The target was a cold-shock DNA-binding protein from Acetobacteraceae, or possibly one domain of it. The binder, an antibody Fv, sat against a surface of strands and loops bordered by a short helical stretch.

Target sequence: MPTGTVVWYQAHKGYGFIRPDDGGPDVMVHASVVEAAGRRELKKGEEITYEATQLPKKPAPIVTRIAPG

Starting design: VH: QVQLVQSGAEVKKPGSSVKVSCKASGGNFAYSHFSWVRQAPGQGLEWMGWILFGYGITNYAQKFQGRVIITADESSNTAYMELNSLKSEDTAVYYCAKDEYDPESIKTGEDDPDMDIWGQGTMVTVSS VL: DIVLTQTPLSLPVSLGDQASISCRSSQSLVHSDGTNLLHWYLQKPGQSPKLLIYKASDRASGVPDRFSGSGSGTDFTLKISRVEAEDLGVYFCSQDIRYNSITFGAGTKLELK

This is the structural model for those sequences.
């Protein structure tokens, strides 16, 4: 599973971004995925293990799952 | 400059459905929340839900869960709100509203105001 | 749901008066970065709501400095230092501390005596 570092996450906006450790574009993470992992938020600089996919015609890949901490 | 233009007034019978459109122009909307807010005559504002426009992710107020469907069509820059099983209590002006998008805010995570830009409203009247 | 209670519901004024409107939240509106996610809207008769104040105290673009917002946590106030005719209408507070639950106060109607 890929790993990356949280660039920022704002729970009241309902999304944020993770920077992949192996390079590539920043990946968008939505609050629904964060909450499904039992979390209320992500912290800037936190290391995250995740799965992601590139949706057609979207500006960034989207996280589909976050592994438990 | 961002503008939101909504579809015209509708008169509906109880038990039917309505679908209101909200066409956005003048910006990039991929990371914008488009909210739907209604106001019954002489009453206050009631948030119905939002869609994260470029990703199709939705959240609905509990009161409307199961009756409201919010969608987005990126090819036409248009958000839609469909309200099913209409009742006379659903007679209201329906507004779309979005946060103001700022590309620098995305890079830095700066917090832009929610519901800064509003459409003109769409009157939906439910009567027999 | 977070309940926002506005007082008063009706505020009769004369032009030139100072006006003060309260919004009390059932839960804290302080975000983890220390900001208060409480916003104020003005709806003039026949118009869409317009954002007036965001994050408790920041004026939206084009809003005169006679409008000021204050408060934190659960207690918030909107003040108008000198009411003008264009300020008449209904004022709503709103909160968005959670991405999936936005609520409004019932509104305060600012009207001439």
């Amino acid at each position: 599973m890929p790993t990356g570092t949280v660039v920022w996450y704002q729970a009241h906006k309902g999304y944020g971004f993770i920077r992949p450790d192996d390079g590539g574009p920043d990946v968008m993470v939505h609050a629904s995925v964060v909450e499904a992992a039992g979390r209320r938020e992500l912290k800037k600089g936190e290391e995250i293990t995740y799965e992601a996919t590139q949706l057609p015609k979207k500006p960034a890949p989207i996280v589909t799952r976050i592994a438990p901490g | 400059q961002v503008q939101l233009v909504q579809s015209g007034a509708e008169v509906k019978k109880p038990g039917s459905s309505v679908k209101v459109s909200c066409k956005a122009s003048g910006g990039n909307f991929a990371y914008s929340h488009f909210s739907w807010v209604r106001q019954a005559p002489g009453q206050g504002l009631e948030w119905m839900g939002w869609i994260l426009f470029g990703y199709g992710i939705t959240n609905y107020a509990q009161k409307f869960q199961g009756r409201v469907i919010i969608t987005a069509d990126e090819s036409s820059n248009t958000a839609y709100m469909e309200l099913n099983s209409l009742k006379s209590e659903d007679t209201a002006v329906y507004y779309c509203a979005k946060d103001e998008y700022d590309p620098e805010s995305i890079k830095t995570g700066e917090d832009d105001p929610d519901m800064d830009i509003w459409g003109q409203g769409t009157m939906v009247t439910v009567s027999s | 749901d977070i309940v926002l209670t506005q007082t008063p519901l009706s505020l009769p004024v004369s032009l030139g008066d100072q006006a003060s409107i309260s919004c009390r939240s059932s839960q804290s509106l302080v975000h983890s970065d220390g900001t208060n996610l409480l916003h104020w809207y003005l709806q003039k008769p026949g118009q869409s709501p317009k954002l007036l104040i965001y994050k408790a105290s920041d004026r939206a673009s084009g809003v005169p400095d006679r409008f000021s917002g204050s408060g934190s946590g659960t207690d918030f106030t909107l003040k108008i230092s000198r009411v003008e005719a264009e300020d008449l209408g209904v004022y709503f507070c709103s909160q968005d501390i959670r991405y999936n639950s936005i609520t409004f106060g019932a509104g305060t109607k600012l009207e001439l005596k």

The site combined exposed aromatic and hydrophobic side chains (W8, Y15, F17, M28, H30, I62), a polar turn from Q10 to G14, the helical A31 and E35, and a loop from K57 to A60. Bare residue names belong to the target, while H: and L: mark the binder's heavy and light chains, each numbered sequentially rather than by an antibody scheme. Nothing was measured: all structures and effects on binding were computed. Each round edited the template, the best design up to that point, and was compared with it.

Round 1 paired H:Y55Q with L:D96E. The CDR-H2 tyrosine had rested against M28, P59 and I62 and hydrogen-bonded to the A60 backbone, while the CDR-L3 aspartate only grazed H12. The pair was predicted to impair binding severely and was discarded. No reliable pose emerged. Losing a ring from a hydrophobic patch was a plausible cause, though the edits were not separated.

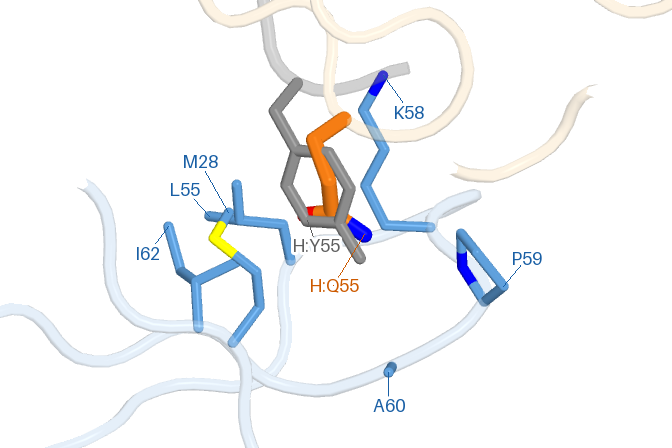
H:Y55Q near M28, P59, A60 and I62, with the old side chain in gray, the new one in orange and target residues in blue. Each close-up shows one of several predicted models, with close polar atoms joined by dashes; the text follows the consensus of the predictions, so the two can differ.

Round 2 made H:I57D, replacing a CDR-H2 isoleucine that leaned on H30. Binding was predicted to diminish sharply, so the isoleucine stayed. The variant could not be placed with confidence, but a carboxylate is costly to shield from water and probably suited this spot poorly.

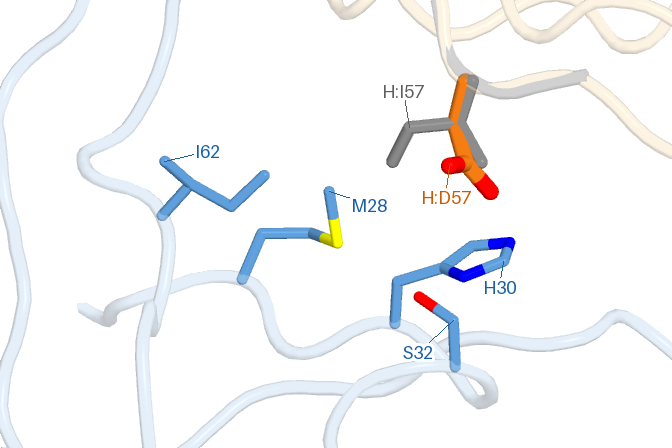
H:I57D laid onto the earlier design's pose, near M28, H30, S32 and I62.

In round 3, H:Y31S removed a CDR-H1 ring that lay against Y15, F17 and P59, and L:L37Q replaced a CDR-L1 leucine touching H12. These edits were predicted to impair binding and were dropped. The pose was uncertain. Serine could hardly cover the surface that tyrosine had, although either edit might have contributed.

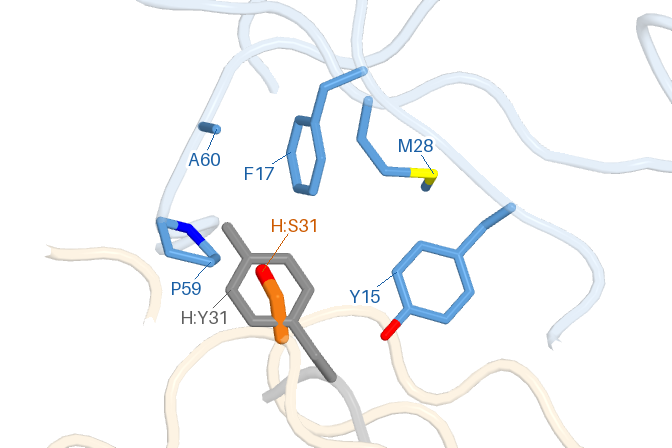
H:Y31S beside Y15, F17, M28 and P59.

Round 4 tried H:L52M, at a CDR-H2 leucine that just brushed M28 and H30. Predicted binding was essentially unchanged, and the template stood. Methionine reached Y15, while L:H31 lost its packing against H12. One flexible hydrophobic side chain apparently served about as well as the other.

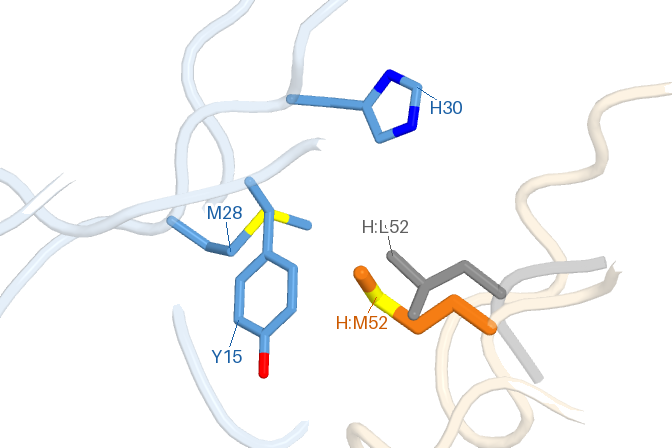
H:L52M among Y15, M28 and H30.

Round 5 changed neighbours in CDR-L3 with L:R98Y and L:Y99S. The arginine had scarcely met H12, whereas the tyrosine lay across G14, H30, A31 and E35 and hydrogen-bonded to E35. Together they were predicted to diminish binding greatly and were rejected. No dependable pose was found. The well-connected tyrosine was the likelier loss, and a ring next door evidently did not replace it.

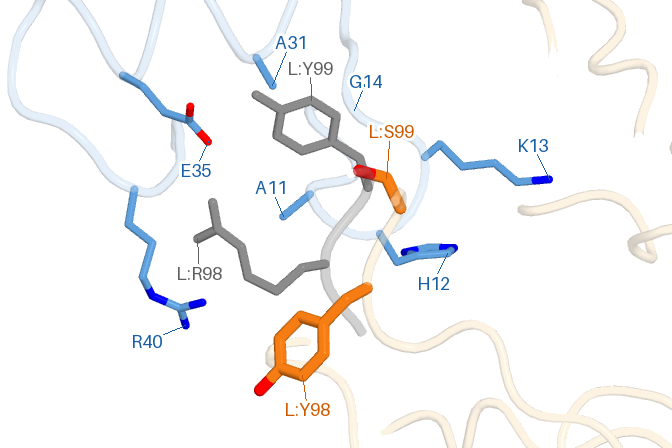
L:R98Y and L:Y99S near H12, G14, A31, E35 and R40.

Round 6 combined H:G109D, at a CDR-H3 glycine whose backbone hydrogen-bonded to Q10, with L:Y99I, at the tyrosine spanning G14 to E35. The combination was predicted to impair binding heavily and was set aside. Its placement was unresolved. Isoleucine had no hydroxyl to offer E35, and aspartate may have disturbed a loop shape that glycine allowed.

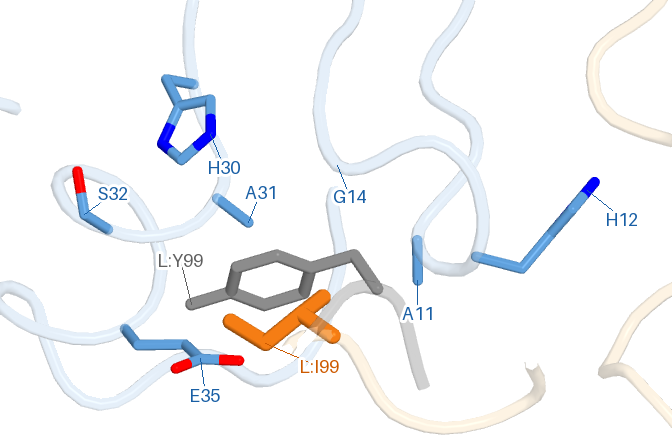
L:Y99I laid onto the earlier design's pose, near G14, H30, A31 and E35.

Round 7 brought H:Y55N, at the ring covering M28, P59 and I62, and H:D112S, at a CDR-H3 aspartate in marginal contact with K13. Binding was predicted to diminish, and neither edit was kept. The serine's backbone hydrogen-bonded to K13, but asparagine retained only M28. H:A30 also left P59, and H:G54 lost its backbone bond to K58. As in round 1, an amide seemed a poor substitute for the ring.

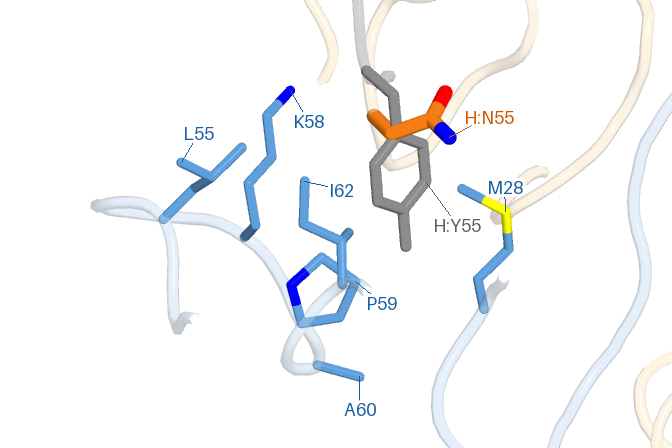
H:Y55N near M28, K58, P59 and I62.

Round 8 made H:H33W and H:I106M. The CDR-H1 histidine had touched K13 and Y15 and hydrogen-bonded to the K13 backbone, and the CDR-H3 isoleucine had touched F17. This variant was predicted to impair binding and was not adopted. Tryptophan kept the packing but lost the hydrogen bond. Methionine spread over W8, Y15 and F17, with a backbone bond to W8. The lost histidine bond may have outweighed those gains, but neither edit was tested alone.

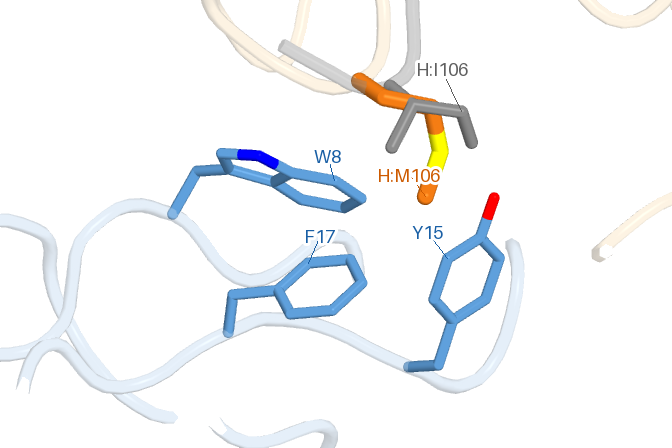
H:I106M with W8, Y15 and F17.

In round 9, H:L52P altered the leucine at the fringe of M28 and H30, and L:L37A shortened the leucine against H12. The edits were predicted to diminish binding, leaving the template in place. There was no trustworthy pose to inspect. Proline could have distorted CDR-H2, and alanine may have been too short to reach H12.

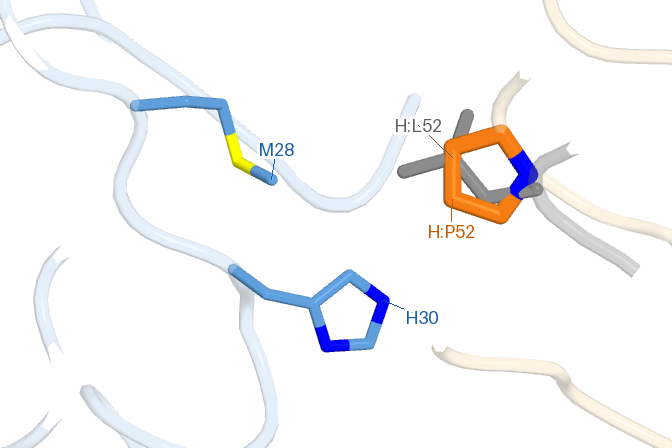
H:L52P near M28 and H30.

Round 10 joined H:N59I, at a CDR-H2 asparagine skimming H30, with H:D111K, at a CDR-H3 aspartate that hydrogen-bonded to H12 and formed a salt bridge with K13. Binding was predicted to stay about level, and the template was retained. Isoleucine settled against H30, while lysine found no lasting partner. Either the gain offset the loss or the aspartate mattered less than its contacts suggested.

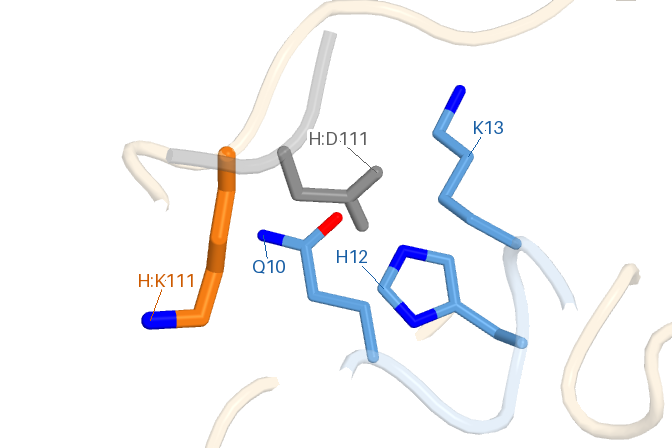
H:D111K near Q10, H12 and K13.

Round 11 tested H:G109Y, at the glycine bonded to Q10, and L:Y99L, at the tyrosine bonded to E35. They were predicted to impair binding and went no further. The pose was again doubtful. As in round 6, a glycine had been enlarged and a ring made aliphatic at once, so the cause could not be assigned.

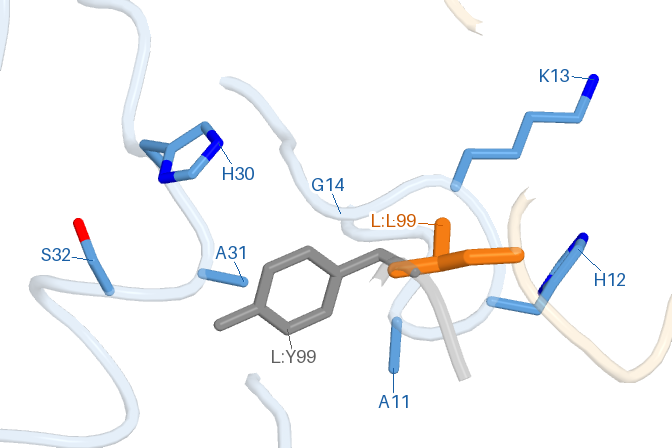
L:Y99L near H12, G14, H30 and A31.

Round 12 combined H:Y55F with L:L37Q. The tyrosine had covered M28, P59 and I62 and bonded to the A60 backbone, and the leucine had touched H12. The pair was predicted to boost binding greatly, and it became the template. Phenylalanine kept the hydrophobic contacts, packed against A60 and made a backbone hydrogen bond to K58, while H:G54 lost its own. Glutamine still touched H12. Read alongside the amide variants, this suggested that the patch wanted a ring and could spare the hydroxyl, though the credit could not be divided between the edits. The result also pointed to H:Y31S as the likelier problem in round 3.

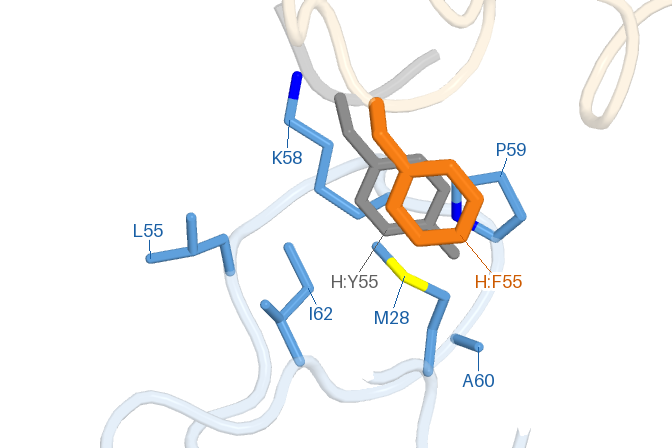
H:Y55F with M28, K58, P59, A60 and I62.

Round 13 applied L:Y99L alone, removing the ring that met G14, H30, A31 and E35. The edit was predicted to diminish binding drastically, so tyrosine remained. Leucine touched only G14. A salt bridge that L:R98 made with E35 in this template vanished, though H:G54 regained its bond to K58. This isolated edit supported the inference from earlier rounds that the position needed tyrosine's reach, and perhaps its hydroxyl.

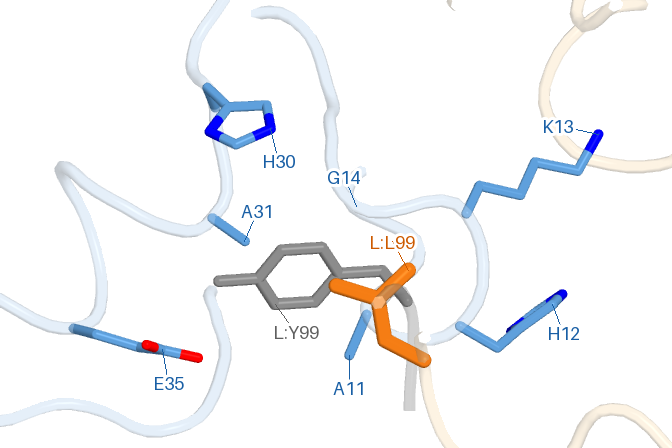
L:Y99L beside G14, H30, A31 and E35.

Round 14 made H:G54E, at a CDR-H2 glycine now only lightly touching K57, K58 and P59. It was predicted to impair binding badly and was abandoned. Glutamate touched P59 and bonded to K58 through its backbone, and H:Y31 gained contact with Y15. These contacts did not explain the result. No salt bridge formed with the nearby lysines, and the loop may have needed glycine's backbone freedom.

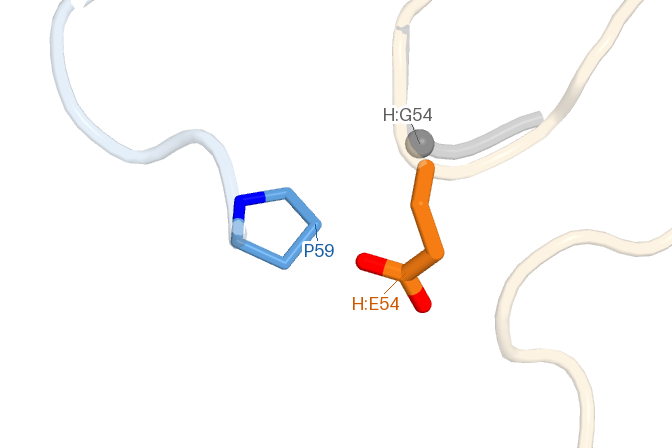
H:G54E next to P59.

Round 15 introduced H:D112T, where the aspartate's backbone now hydrogen-bonded to K13. Threonine was predicted to improve binding and entered the template. It kept the backbone bond and added a side-chain hydrogen bond to K13, so a well-placed hydroxyl apparently served better than an unpaired charge. Serine in round 7 had shown only the backbone bond. The L:R98 salt bridge with E35 disappeared here too, making it an unlikely explanation for round 13.

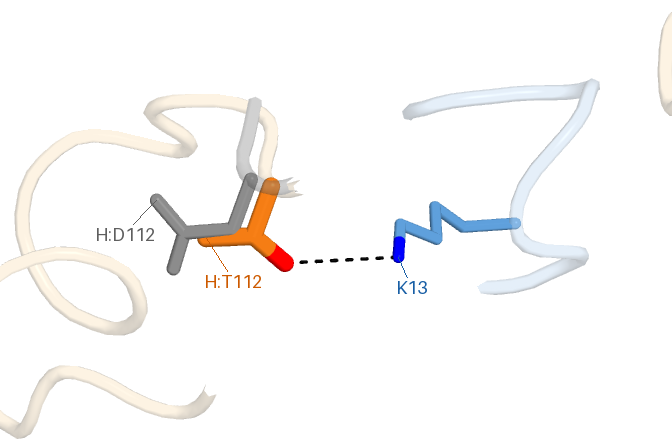
H:D112T next to K13.

Round 16 paired H:I57W, at the isoleucine on H30, with H:G109P, at the glycine bonded to Q10. Binding was predicted to diminish steeply, and both edits were discarded. Tryptophan reached M28, V29, H30 and I62, proline met W8 and K13, and L:Y99 gained H12 and K13. However, the Q10 bond was gone, H:A30 left P59, and L:H31 lost both its packing and its hydrogen bond with H12. The added bulk or rigidity probably shifted the binder at the expense of existing contacts.

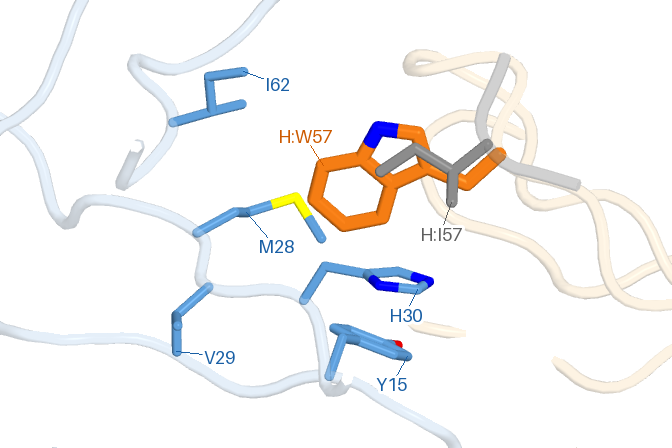
H:I57W among M28, V29, H30 and I62.

Round 17 made H:Y101R, at a CDR-H3 tyrosine with no persistent target contact. Arginine was predicted to boost binding and was carried forward. It lay against W8 and hydrogen-bonded to Q10, while H:W50 gained K13 and H:I106 gained W8 and Y15. A long side chain ending in a flat, cationic hydrogen-bond donor plausibly suited an indole ring next to an amide.

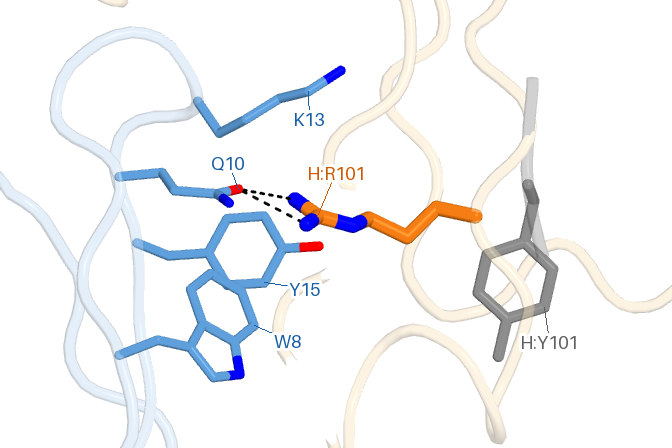
H:Y101R with W8, Q10, K13 and Y15.

That variant was the best overall, carrying H:Y55F, H:Y101R, H:D112T and L:L37Q. It was predicted to improve binding greatly over the start, and its interface was modelled with confidence.

Final design: VH: QVQLVQSGAEVKKPGSSVKVSCKASGGNFAYSHFSWVRQAPGQGLEWMGWILFGFGITNYAQKFQGRVIITADESSNTAYMELNSLKSEDTAVYYCAKDERDPESIKTGEDTPDMDIWGQGTMVTVSS VL: DIVLTQTPLSLPVSLGDQASISCRSSQSLVHSDGTNQLHWYLQKPGQSPKLLIYKASDRASGVPDRFSGSGSGTDFTLKISRVEAEDLGVYFCSQDIRYNSITFGAGTKLELK

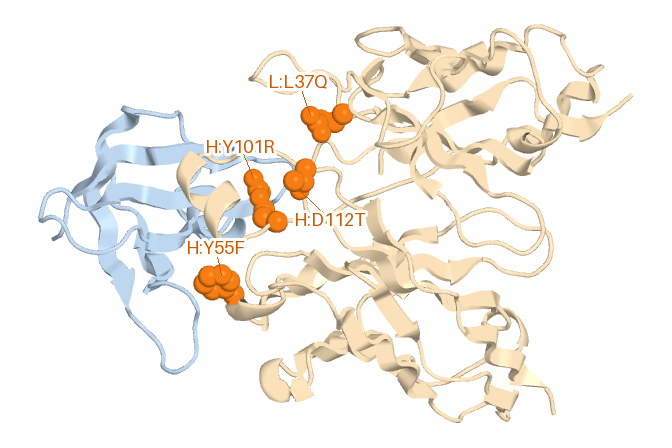
The whole final complex, with the target in pale blue, the binder in pale orange and side chains that differ from the start as orange spheres.

For this target, the predictions favored aromatic rings at H:55 and L:99: phenylalanine over M28, P59, A60 and I62, and tyrosine reaching from G14 to E35. Support for tyrosine at H:31, against F17 and P59, came only from a paired edit. Isoleucine suited H:57 beside H30, while H:52 accepted leucine or methionine.

Around the polar turn, the predictions favored side chains able to hydrogen-bond: arginine at H:101 for W8 and Q10, threonine at H:112 for K13 and, less certainly, histidine at H:33 and glutamine at L:37. In the final model, K13 also formed salt bridges with H:D99 and H:D114, positions that were never edited.

The predictions argued against small or aliphatic replacements for L:Y99, amides at H:55, and acids at H:54 or H:57. Glycine looked safest at H:109, though it was only ever changed alongside another residue. New contacts alone were a poor guide: the favored designs preserved the aromatic anchors and added polar partners where the target offered them.